# Fitting a helical minibinder to KstR2

This site on KstR2, an HTH-type transcriptional repressor from Actinomycetes, mixes oily helical surface with charged and polar side chains. A binder has to cover the first without stranding the second away from water or bonding partners. The candidate here is a 64-residue minibinder that meets the site with two helices. All structures and binding effects described here are computed predictions rather than measurements.

Target sequence: MTEAGAKPRRGRPPASDGDAATTRRRIMDVATELFAEKGFHATGVAEIGSAAGVRGGALYYHIGSKEELLWEILRSYIDEMLTEAAHIAGMNTAPAKRLRTLIGSYVILIVKYRKQVAIQVRDGSALTGERAAELQELRDELQRCWQRVLDEGHEAGVFRTADHLITNAILGMLNMVAVWYRADGKSPAQIAKRIADMVLDGVQINCPIEPEPTGSD

Starting binder: SHDELFEHAFRITSDALRAQHDNGISARTVANKIYALFVAFARGGAGSVESLERELEDEIRARQ

Predicted structure:
């Protein structure tokens, strides 16, 4: 017989999760489209409100500020990438298989979130202070998940290297998929497979590929 | 074609990764070349990709 009436007396208003979350989702989707199309600085708060069907003053109530909205857009995609990478890095499978799965997952997510990646590249520096530091910590955690797999493979004699510069180069290469991906070209799955084949061929000791023919030069 | 450039750039990347260990090319040099290669590919610069390939081949040869 627990009475939940002993609420804090700090006056925090109860949240209507259903209505507020739906409105915020709509605002985030609209802002993502506008930021990706015309840039963070060129997009006005009133413009977001109009496209989301919310008055400008009510918009501020839902999101706090345009900068806070930018932070939420960027944080949510990076957080999903981190969640996937942490899960894969923690698997009990061979390091080479985990690396292949990391590459596959990353390519799919980069293509899924290519608007947010573009916003990050163009306008990420609009965030400063604590919010910028929070995003940087998420990116650092993401890098550590990848580094763990390379470290484990190198210690096991499976990978040629675990140098963090190589890990960062692989991630940088994968991030560029957002720049050159075309919907009418190779599918994300085809891109992922090819990149994974290439990276593993380069880093894996004794990768099982046919020897290069000696007379092909 | 874009598909041929894609495959060319990726083969060069695999060669660079292998050369880091097999030919003693530093991790910094390999990382820089991989990054430069994919920037050049993203910009559609077939000539830049070919130039980076020659630079990598020259570095490998110098360390044999």
């Amino acid at each position: 017989m627990t009475e939940a009436g002993a609420k804090p007396r700090r006056g925090r208003p109860p949240a209507s999760d259903g209505d507020a979350a739906t409105t915020r989702r709509r605002i985030m989707d609209v802002a993502t489209e506008l930021f990706a199309e015309k840039g963070f600085h060129a997009t006005g708060v009133a413009e977001i409100g109009s496209a989301a069907g919310v008055r400008g003053g009510a918009l501020y109530y839902h999101i706090g500020s345009k900068e806070e909205l930018l932070w939420e857009i960027l944080r949510s995609y990076i957080d999903e990438m981190l969640t996937e990478a942490a899960h894969i890095a923690g698997m009990n499978t061979a390091p080479a298989k985990r690396l292949r799965t990391l590459i596959g997952s990353y390519v799919i997510l980069i293509v899924k979130y290519r608007k947010q990646v573009a916003i990050q590249v163009r306008d990420g520096s609009a965030l400063t202070g604590e919010r910028a530091a929070e995003l940087q910590e998420l990116r650092d955690e993401l890098q550590r998940c990848w580094q763990r797999v390379l470290d484990e493979g190198h210690e096991a004699g499976v990978f040629r290297t675990a140098d963090h510069l190589i890990t960062n180069a692989i991630l940088g290469m994968l991030n560029m998929v957002a720049v050159w991906y075309r919907a009418d070209g190779k599918s994300p799955a085809q891109i992922a497979k090819r990149i994974a084949d290439m990276v593993l061929d380069g880093v894996q000791i004794n990768c099982p590929i046919e020897p290069e023919p000696t007379g092909s030069d | 074609s874009h598909d041929e450039l894609f495959e060319h750039a990726f083969r060069i990347t695999s060669d660079a990764l292998r050369a880091q260990h097999d030919n003693g090319i530093s991790a910094r040099t390999v990382a820089n070349k991989i990054y430069a290669l994919f920037v050049a590919f993203a910009r559609g610069g077939a000539g830049s990709v070919e130039s980076l390939e020659r630079e990598l081949e020259d570095e490998i040869r110098a360390r044999q």

Each round compares a variant with the working design, meaning the best one so far.

## The nonpolar surface and its acidic edge

Round 1. Statement: L17Y would impair recognition of the target. True?

Result: True; predicted recognition is severely impaired. Leu17, in binder helix 1, rests against the target's Ile166, Gly202 and Val203. With tyrosine, the binder cannot be placed reliably, perhaps because a polar hydroxyl is hard to accommodate in this nonpolar patch. Leucine stays.

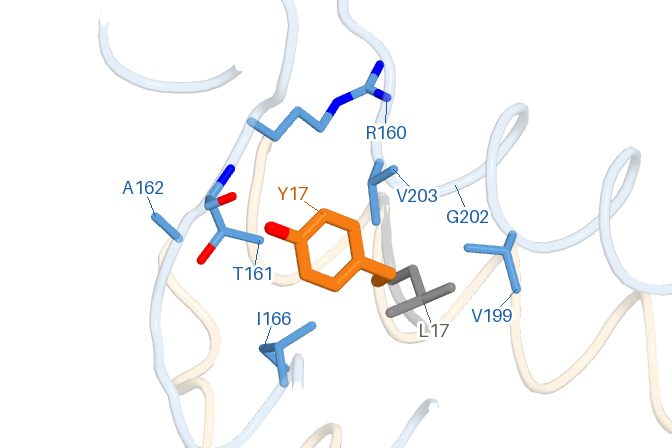
L17Y is overlaid on the earlier pose near target Ile166, Gly202 and Val203, with the old side chain gray, the new one orange and target residues blue. Only one of the repeated predictions is pictured each time, with dashes for its possible hydrogen bonds; the text goes by what most predictions agree on, which may be fewer bonds.

Round 2. If F41D were adopted, would it be worth keeping for binding purposes?

Result: No, predicted binding declines sharply. Phe41, in binder helix 2, lies against the target's Trp180, whereas the aspartate variant has no dependable bound arrangement. A short, charged side chain is probably a poor substitute for a ring covering tryptophan. Phe41 remains.

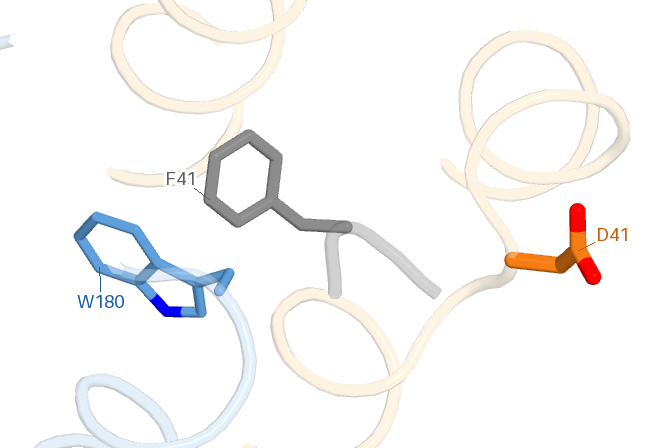
F41D is overlaid on the earlier pose beside target Trp180.

Round 3. Does the S14R variant hold on to the target more tightly?

Result: Seemingly yes; its predicted grip is much tighter. Ser14 in binder helix 1 touches the target's Met198 and hydrogen-bonds to its Asp201. Arginine lies against both, plausibly because its long carbon chain suits methionine and its positive tip suits aspartate. Nearby, binder Arg18 trades a backbone hydrogen bond with target Gly202 for a packing contact. S14R enters the working design.

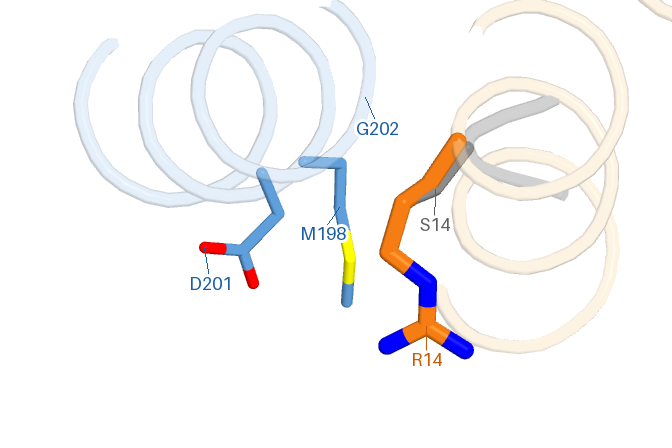
S14R is shown with target Met198, Asp201 and Gly202.

## The aromatic positions of the binder

Round 4. Is F6Y/F38I harmful or helpful to the complex with the target?

Result: Very harmful, by prediction. Binder Phe6, in helix 1, meets target Trp180, Lys186 and Arg194, while binder Phe38, in helix 2, meets target Met173 and Met176. Adding a hydroxyl to one ring and removing the other ring leaves no trustworthy model of the complex. This round cannot divide the blame, and neither replacement is kept.

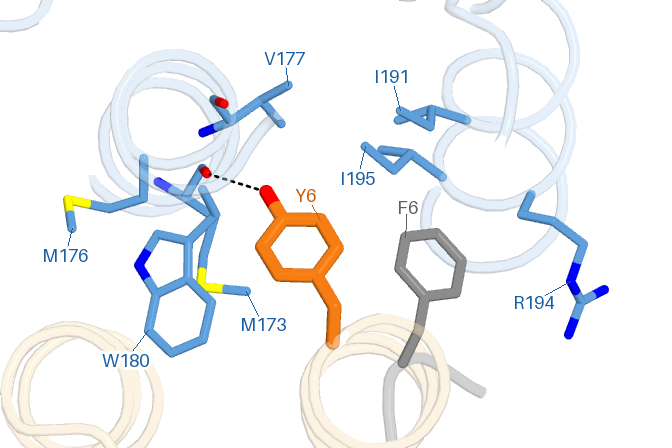
F6Y is shown among target Trp180, Ile191, Arg194 and Ile195.

Round 5. Statement: F6D would impair recognition of the target. True?

Result: True; modelled recognition suffers greatly. The binder's Phe6 reaches target Trp180, Lys186 and Arg194, but aspartate keeps no stable contact, despite the positive charges nearby. The position therefore seems to need nonpolar bulk more than an opposite charge. New contacts from binder Phe10 to target Arg194 and binder Thr13 to target Met198 do not compensate. Phe6 stays.

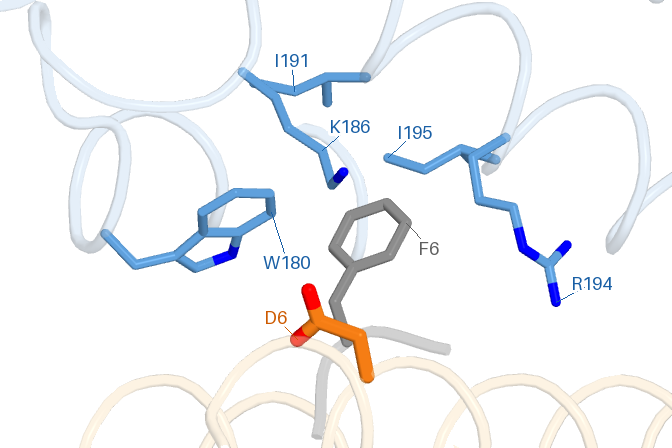
F6D is shown with target Trp180, Lys186 and Arg194.

Round 6. If F38W were adopted, would it be worth keeping for binding purposes?

Result: Not especially; predicted binding barely changes. Tryptophan preserves the contacts with target Met173 and Met176 and also reaches Trp180. Gains and losses elsewhere may cancel: for example, binder Leu17 picks up target Ile170, while binder Phe6 loses target Arg194. The working design keeps Phe38.

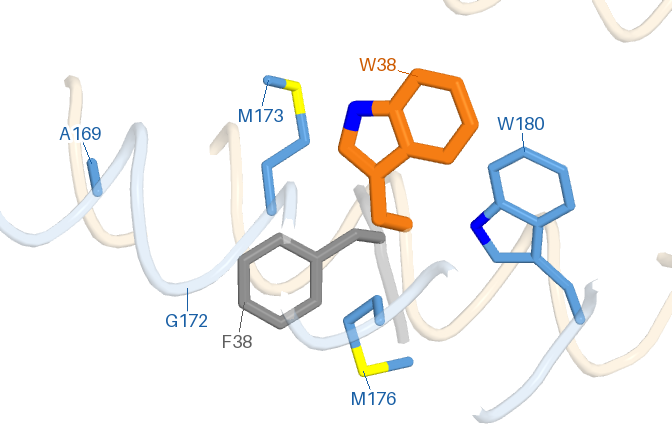
F38W is shown beside target Met173, Met176 and Trp180.

Round 7. Does the F38I variant hold on to the target more tightly?

Result: Seemingly not; its computed grip loosens greatly. Isoleucine still touches target Met173 and Met176 and adds Gly172. However, binder Phe6 loses target Lys186 and Arg194, and binder Gln20 loses its hydrogen bond to target Thr161. A branched side chain may seat the binder differently from a flat ring, so Phe38 stays. Because F38I is so damaging alone, round 4 leaves the effect of F6Y unknown.

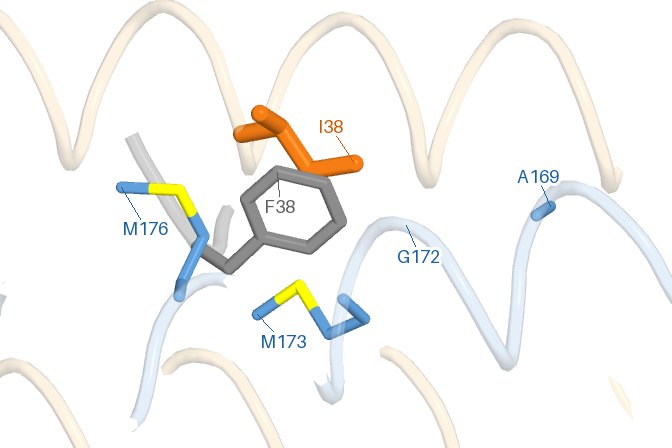
F38I is shown with target Gly172, Met173 and Met176.

## The helix ends and a binder loop

Round 8. Is Q20K harmful or helpful to the complex with the target?

Result: Harmful, in the prediction. Gln20, late in binder helix 1, hydrogen-bonds to the target's loop residue Thr161, which lysine only grazes. Losing the amide's bond is a likely cause, and a positive charge near target Arg160 may add to the cost. Gln20 is retained.

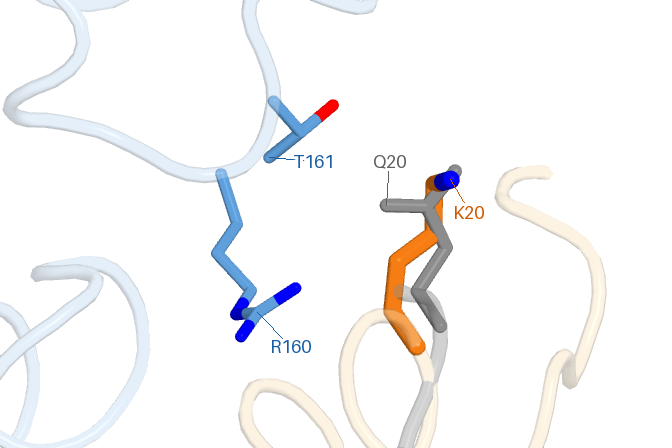
Q20K is shown near target Arg160 and Thr161.

Round 9. Statement: G45D would impair recognition of the target. True?

Result: Not true; recognition is predicted to improve. Position 45 lies in a binder loop, where neither glycine nor aspartate makes a lasting contact with the target. The contacts do not explain the gain, although altered loop flexibility or overall charge could contribute. G45D joins S14R in the working design.

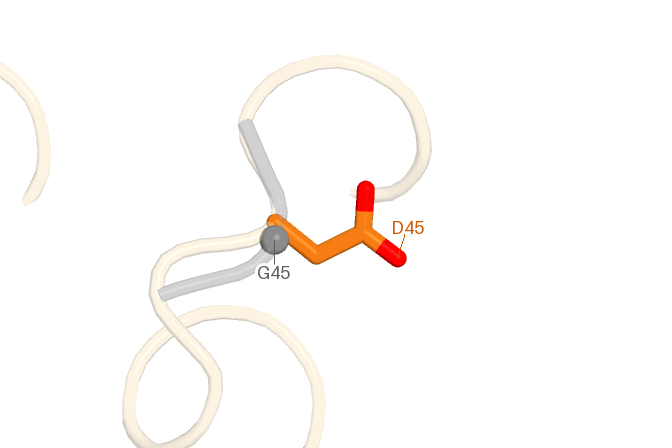
G45D is shown with no target residue close enough to draw.

Round 10. If A27W were adopted, would it be worth keeping for binding purposes?

Result: No, expected binding falls steeply. Ala27, early in binder helix 2, nestles against target Asp163, Leu165 and Ile166. The tryptophan variant has no reliable placement, suggesting that the chains approach too closely here to admit a bulky double ring. Alanine stays.

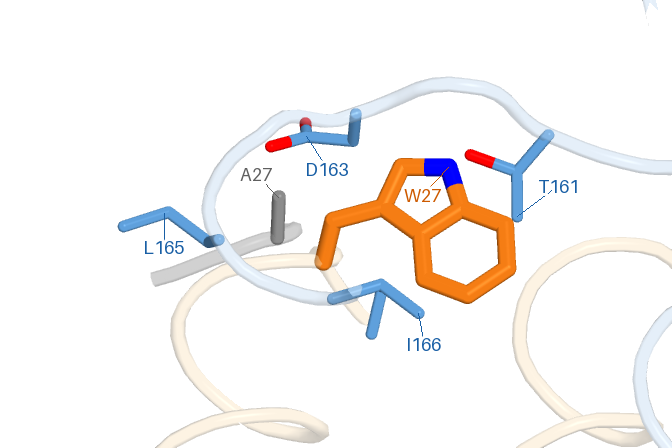
A27W is shown with target Asp163, Leu165 and Ile166.

## Along the two helical faces

Round 11. Does the F10L/A16L variant hold on to the target more tightly?

Result: Seemingly yes; its modelled grip tightens. In binder helix 1, Phe10 touches target Met173, Ile195 and Met198, whereas Leu10 touches target Arg194 and Met198. Binder position 16 has no persistent target contact before or after.

Binder Thr13, Leu17 and Arg18 gain contacts with target Met198, Ile170 and Asp201, respectively, while binder Tyr35 lets go of target Asn168 and Ala169. Helix 1 may be settling more snugly, but neither replacement can be credited alone. Both are carried forward.

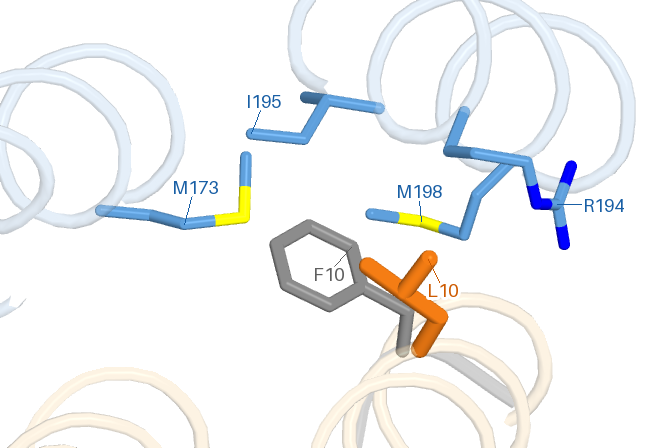
F10L is shown among target Met173, Arg194, Ile195 and Met198.

Round 12. Is H21Y harmful or helpful to the complex with the target?

Result: Neither; the prediction is roughly neutral. Histidine and tyrosine at this position in binder helix 1 both lean on target Arg160, although binder Asp22 loses its packing against that arginine. Either ring apparently offers an adequate surface. His21 remains.

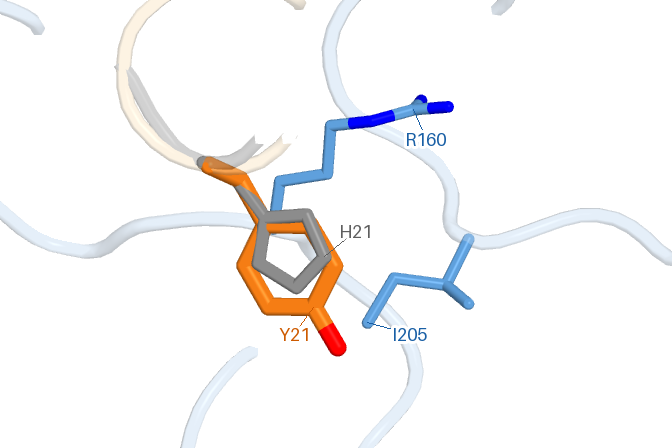
H21Y is shown beside target Arg160 and Ile205.

Round 13. Statement: F38W would impair recognition of the target now that the binder also carries G45D and F10L/A16L. True?

Result: Not true; predicted recognition stays steady. Tryptophan keeps target Met173 but exchanges Met176 for Trp180, and binder Leu10 gains target Ile195. The larger ring again seems to redistribute contacts without a net benefit, so Phe38 stays.

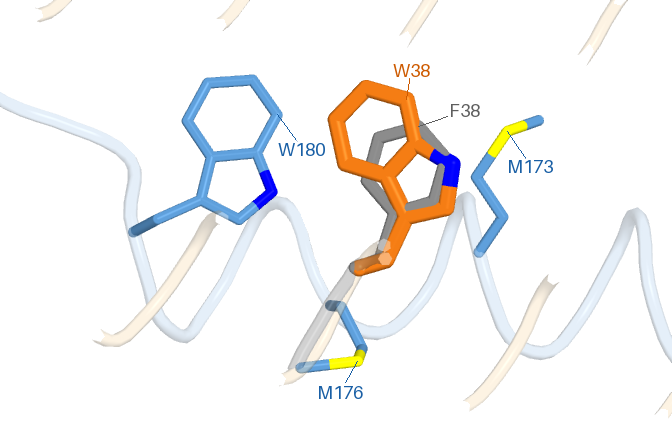
F38W is shown with target Met173, Met176 and Trp180.

Round 14. If L17F were adopted, would it be worth keeping for binding purposes?

Result: Not especially; computed binding hardly moves. Binder Leu17 now touches target Ile170, Val199, Gly202 and Val203, and phenylalanine adds Ile166 and Met198. Binder Arg18, Asp22 and Ala31 each lose some packing, which may offset this. Since a ring is tolerated, the hydroxyl looks the likelier problem in L17Y, though that round uses an earlier working design. Leucine is kept.

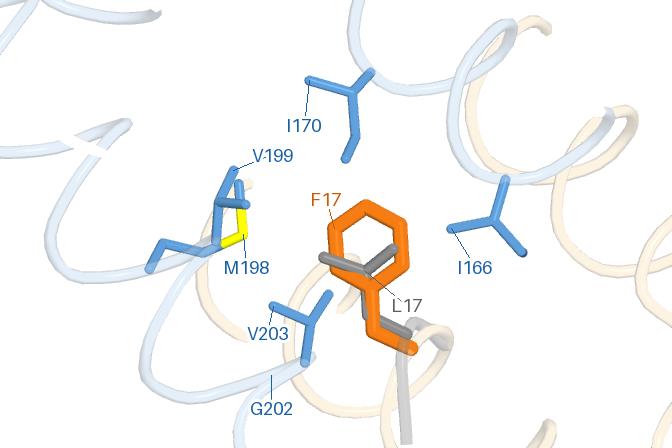
L17F is shown among target Ile166, Ile170, Met198, Val199 and Val203.

## Helix 2 and the interface margins

Round 15. Does the V39A variant hold on to the target more tightly?

Result: Seemingly not; its predicted grip stays similar. Val39 in binder helix 2 only brushes target Met176, as does alanine, so trimming it probably removes little useful surface. Binder Tyr35 regains a hydrogen bond to the backbone of target Asn168 and a contact with target Ala169, without evident benefit. Val39 stays.

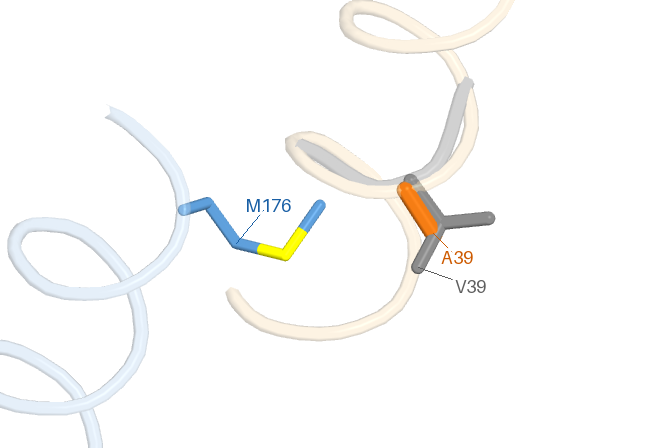
V39A is shown near target Met176.

Round 16. Is V30A/Y35F harmful or helpful to the complex with the target?

Result: Neither; the pair is modelled as roughly neutral. In binder helix 2, Val30 sits against target Ile166, which alanine scarcely reaches. Neither tyrosine nor phenylalanine at binder position 35 holds a consistent target contact. Both positions appear tolerant, though opposing effects could be hidden within the pair. Neither replacement is adopted.

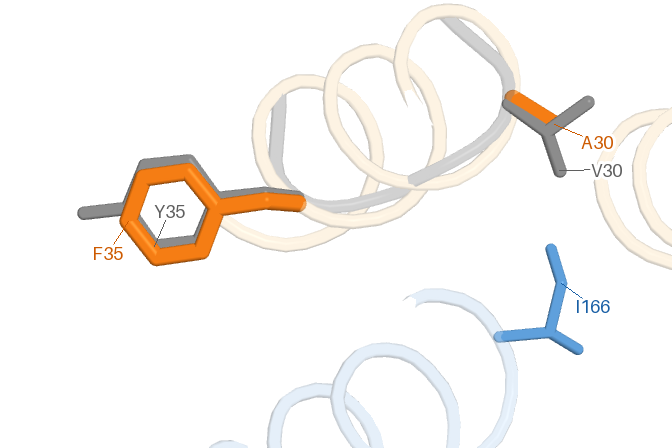
V30A/Y35F is shown with target Ile166.

Round 17. Statement: H21Y/A31Q would impair recognition of the target. True?

Result: Not true; recognition is expected to hold steady. Binder Tyr21 meets target Arg160 as histidine does. In binder helix 2, Ala31 touches target Leu165, whereas the longer glutamine reaches target Ala169. Binder Ile34 loses that alanine and binder Leu17 loses target Ile170, suggesting a rearrangement with no net advantage. The working design is unchanged.

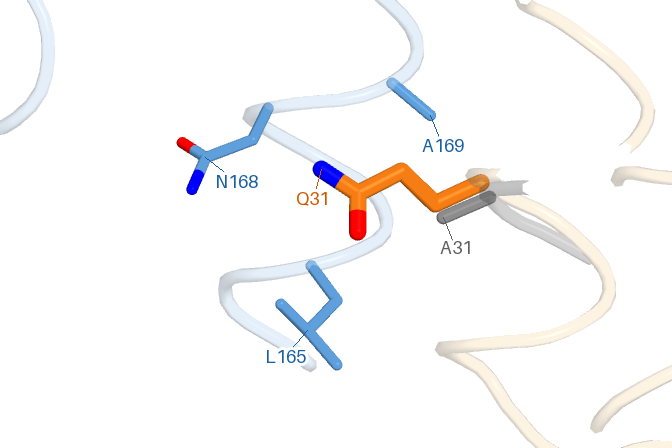
A31Q is shown beside target Leu165, Asn168 and Ala169.

## The whole interface

The best design overall carries F10L/S14R/A16L/G45D. Its interface is modelled with confidence, and its predicted binding is far better than that of the starting binder.

Final binder: SHDELFEHALRITRDLLRAQHDNGISARTVANKIYALFVAFARGDAGSVESLERELEDEIRARQ

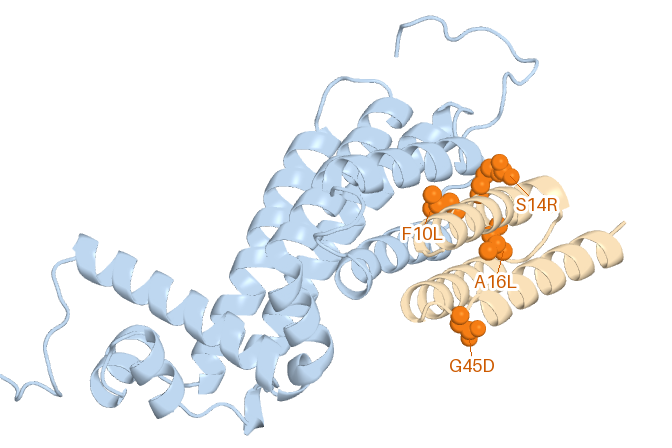
The final complex is shown with the target pale blue, the binder pale orange and the side chains that differ from the start as orange spheres.

The predictions favor a nonpolar core supplied by both binder helices. Phenylalanines at binder positions 6 and 41 cover target Trp180, and an aromatic ring at 38, either phenylalanine or tryptophan, covers target Met173. Leucine or phenylalanine at binder position 17 suits the patch around target Val203, while small alanine at 27 fits beside target Leu165 and Ile166.

At the rim, they favor binder Arg14, which in the final model joins binder Arg18 in forming salt bridges to target Asp201, and binder Gln20 for its hydrogen bond to target Thr161. Leucines at binder positions 10 and 16 are favored as a pair, and aspartate at 45 is favored without any steady contact. Binder positions 21, 30, 31, 35 and 39 tolerate the replacements tried.

The choices to avoid in the binder, according to these predictions, are aspartate at 6 or 41, tyrosine at 17, lysine at 20, tryptophan at 27 and isoleucine at 38.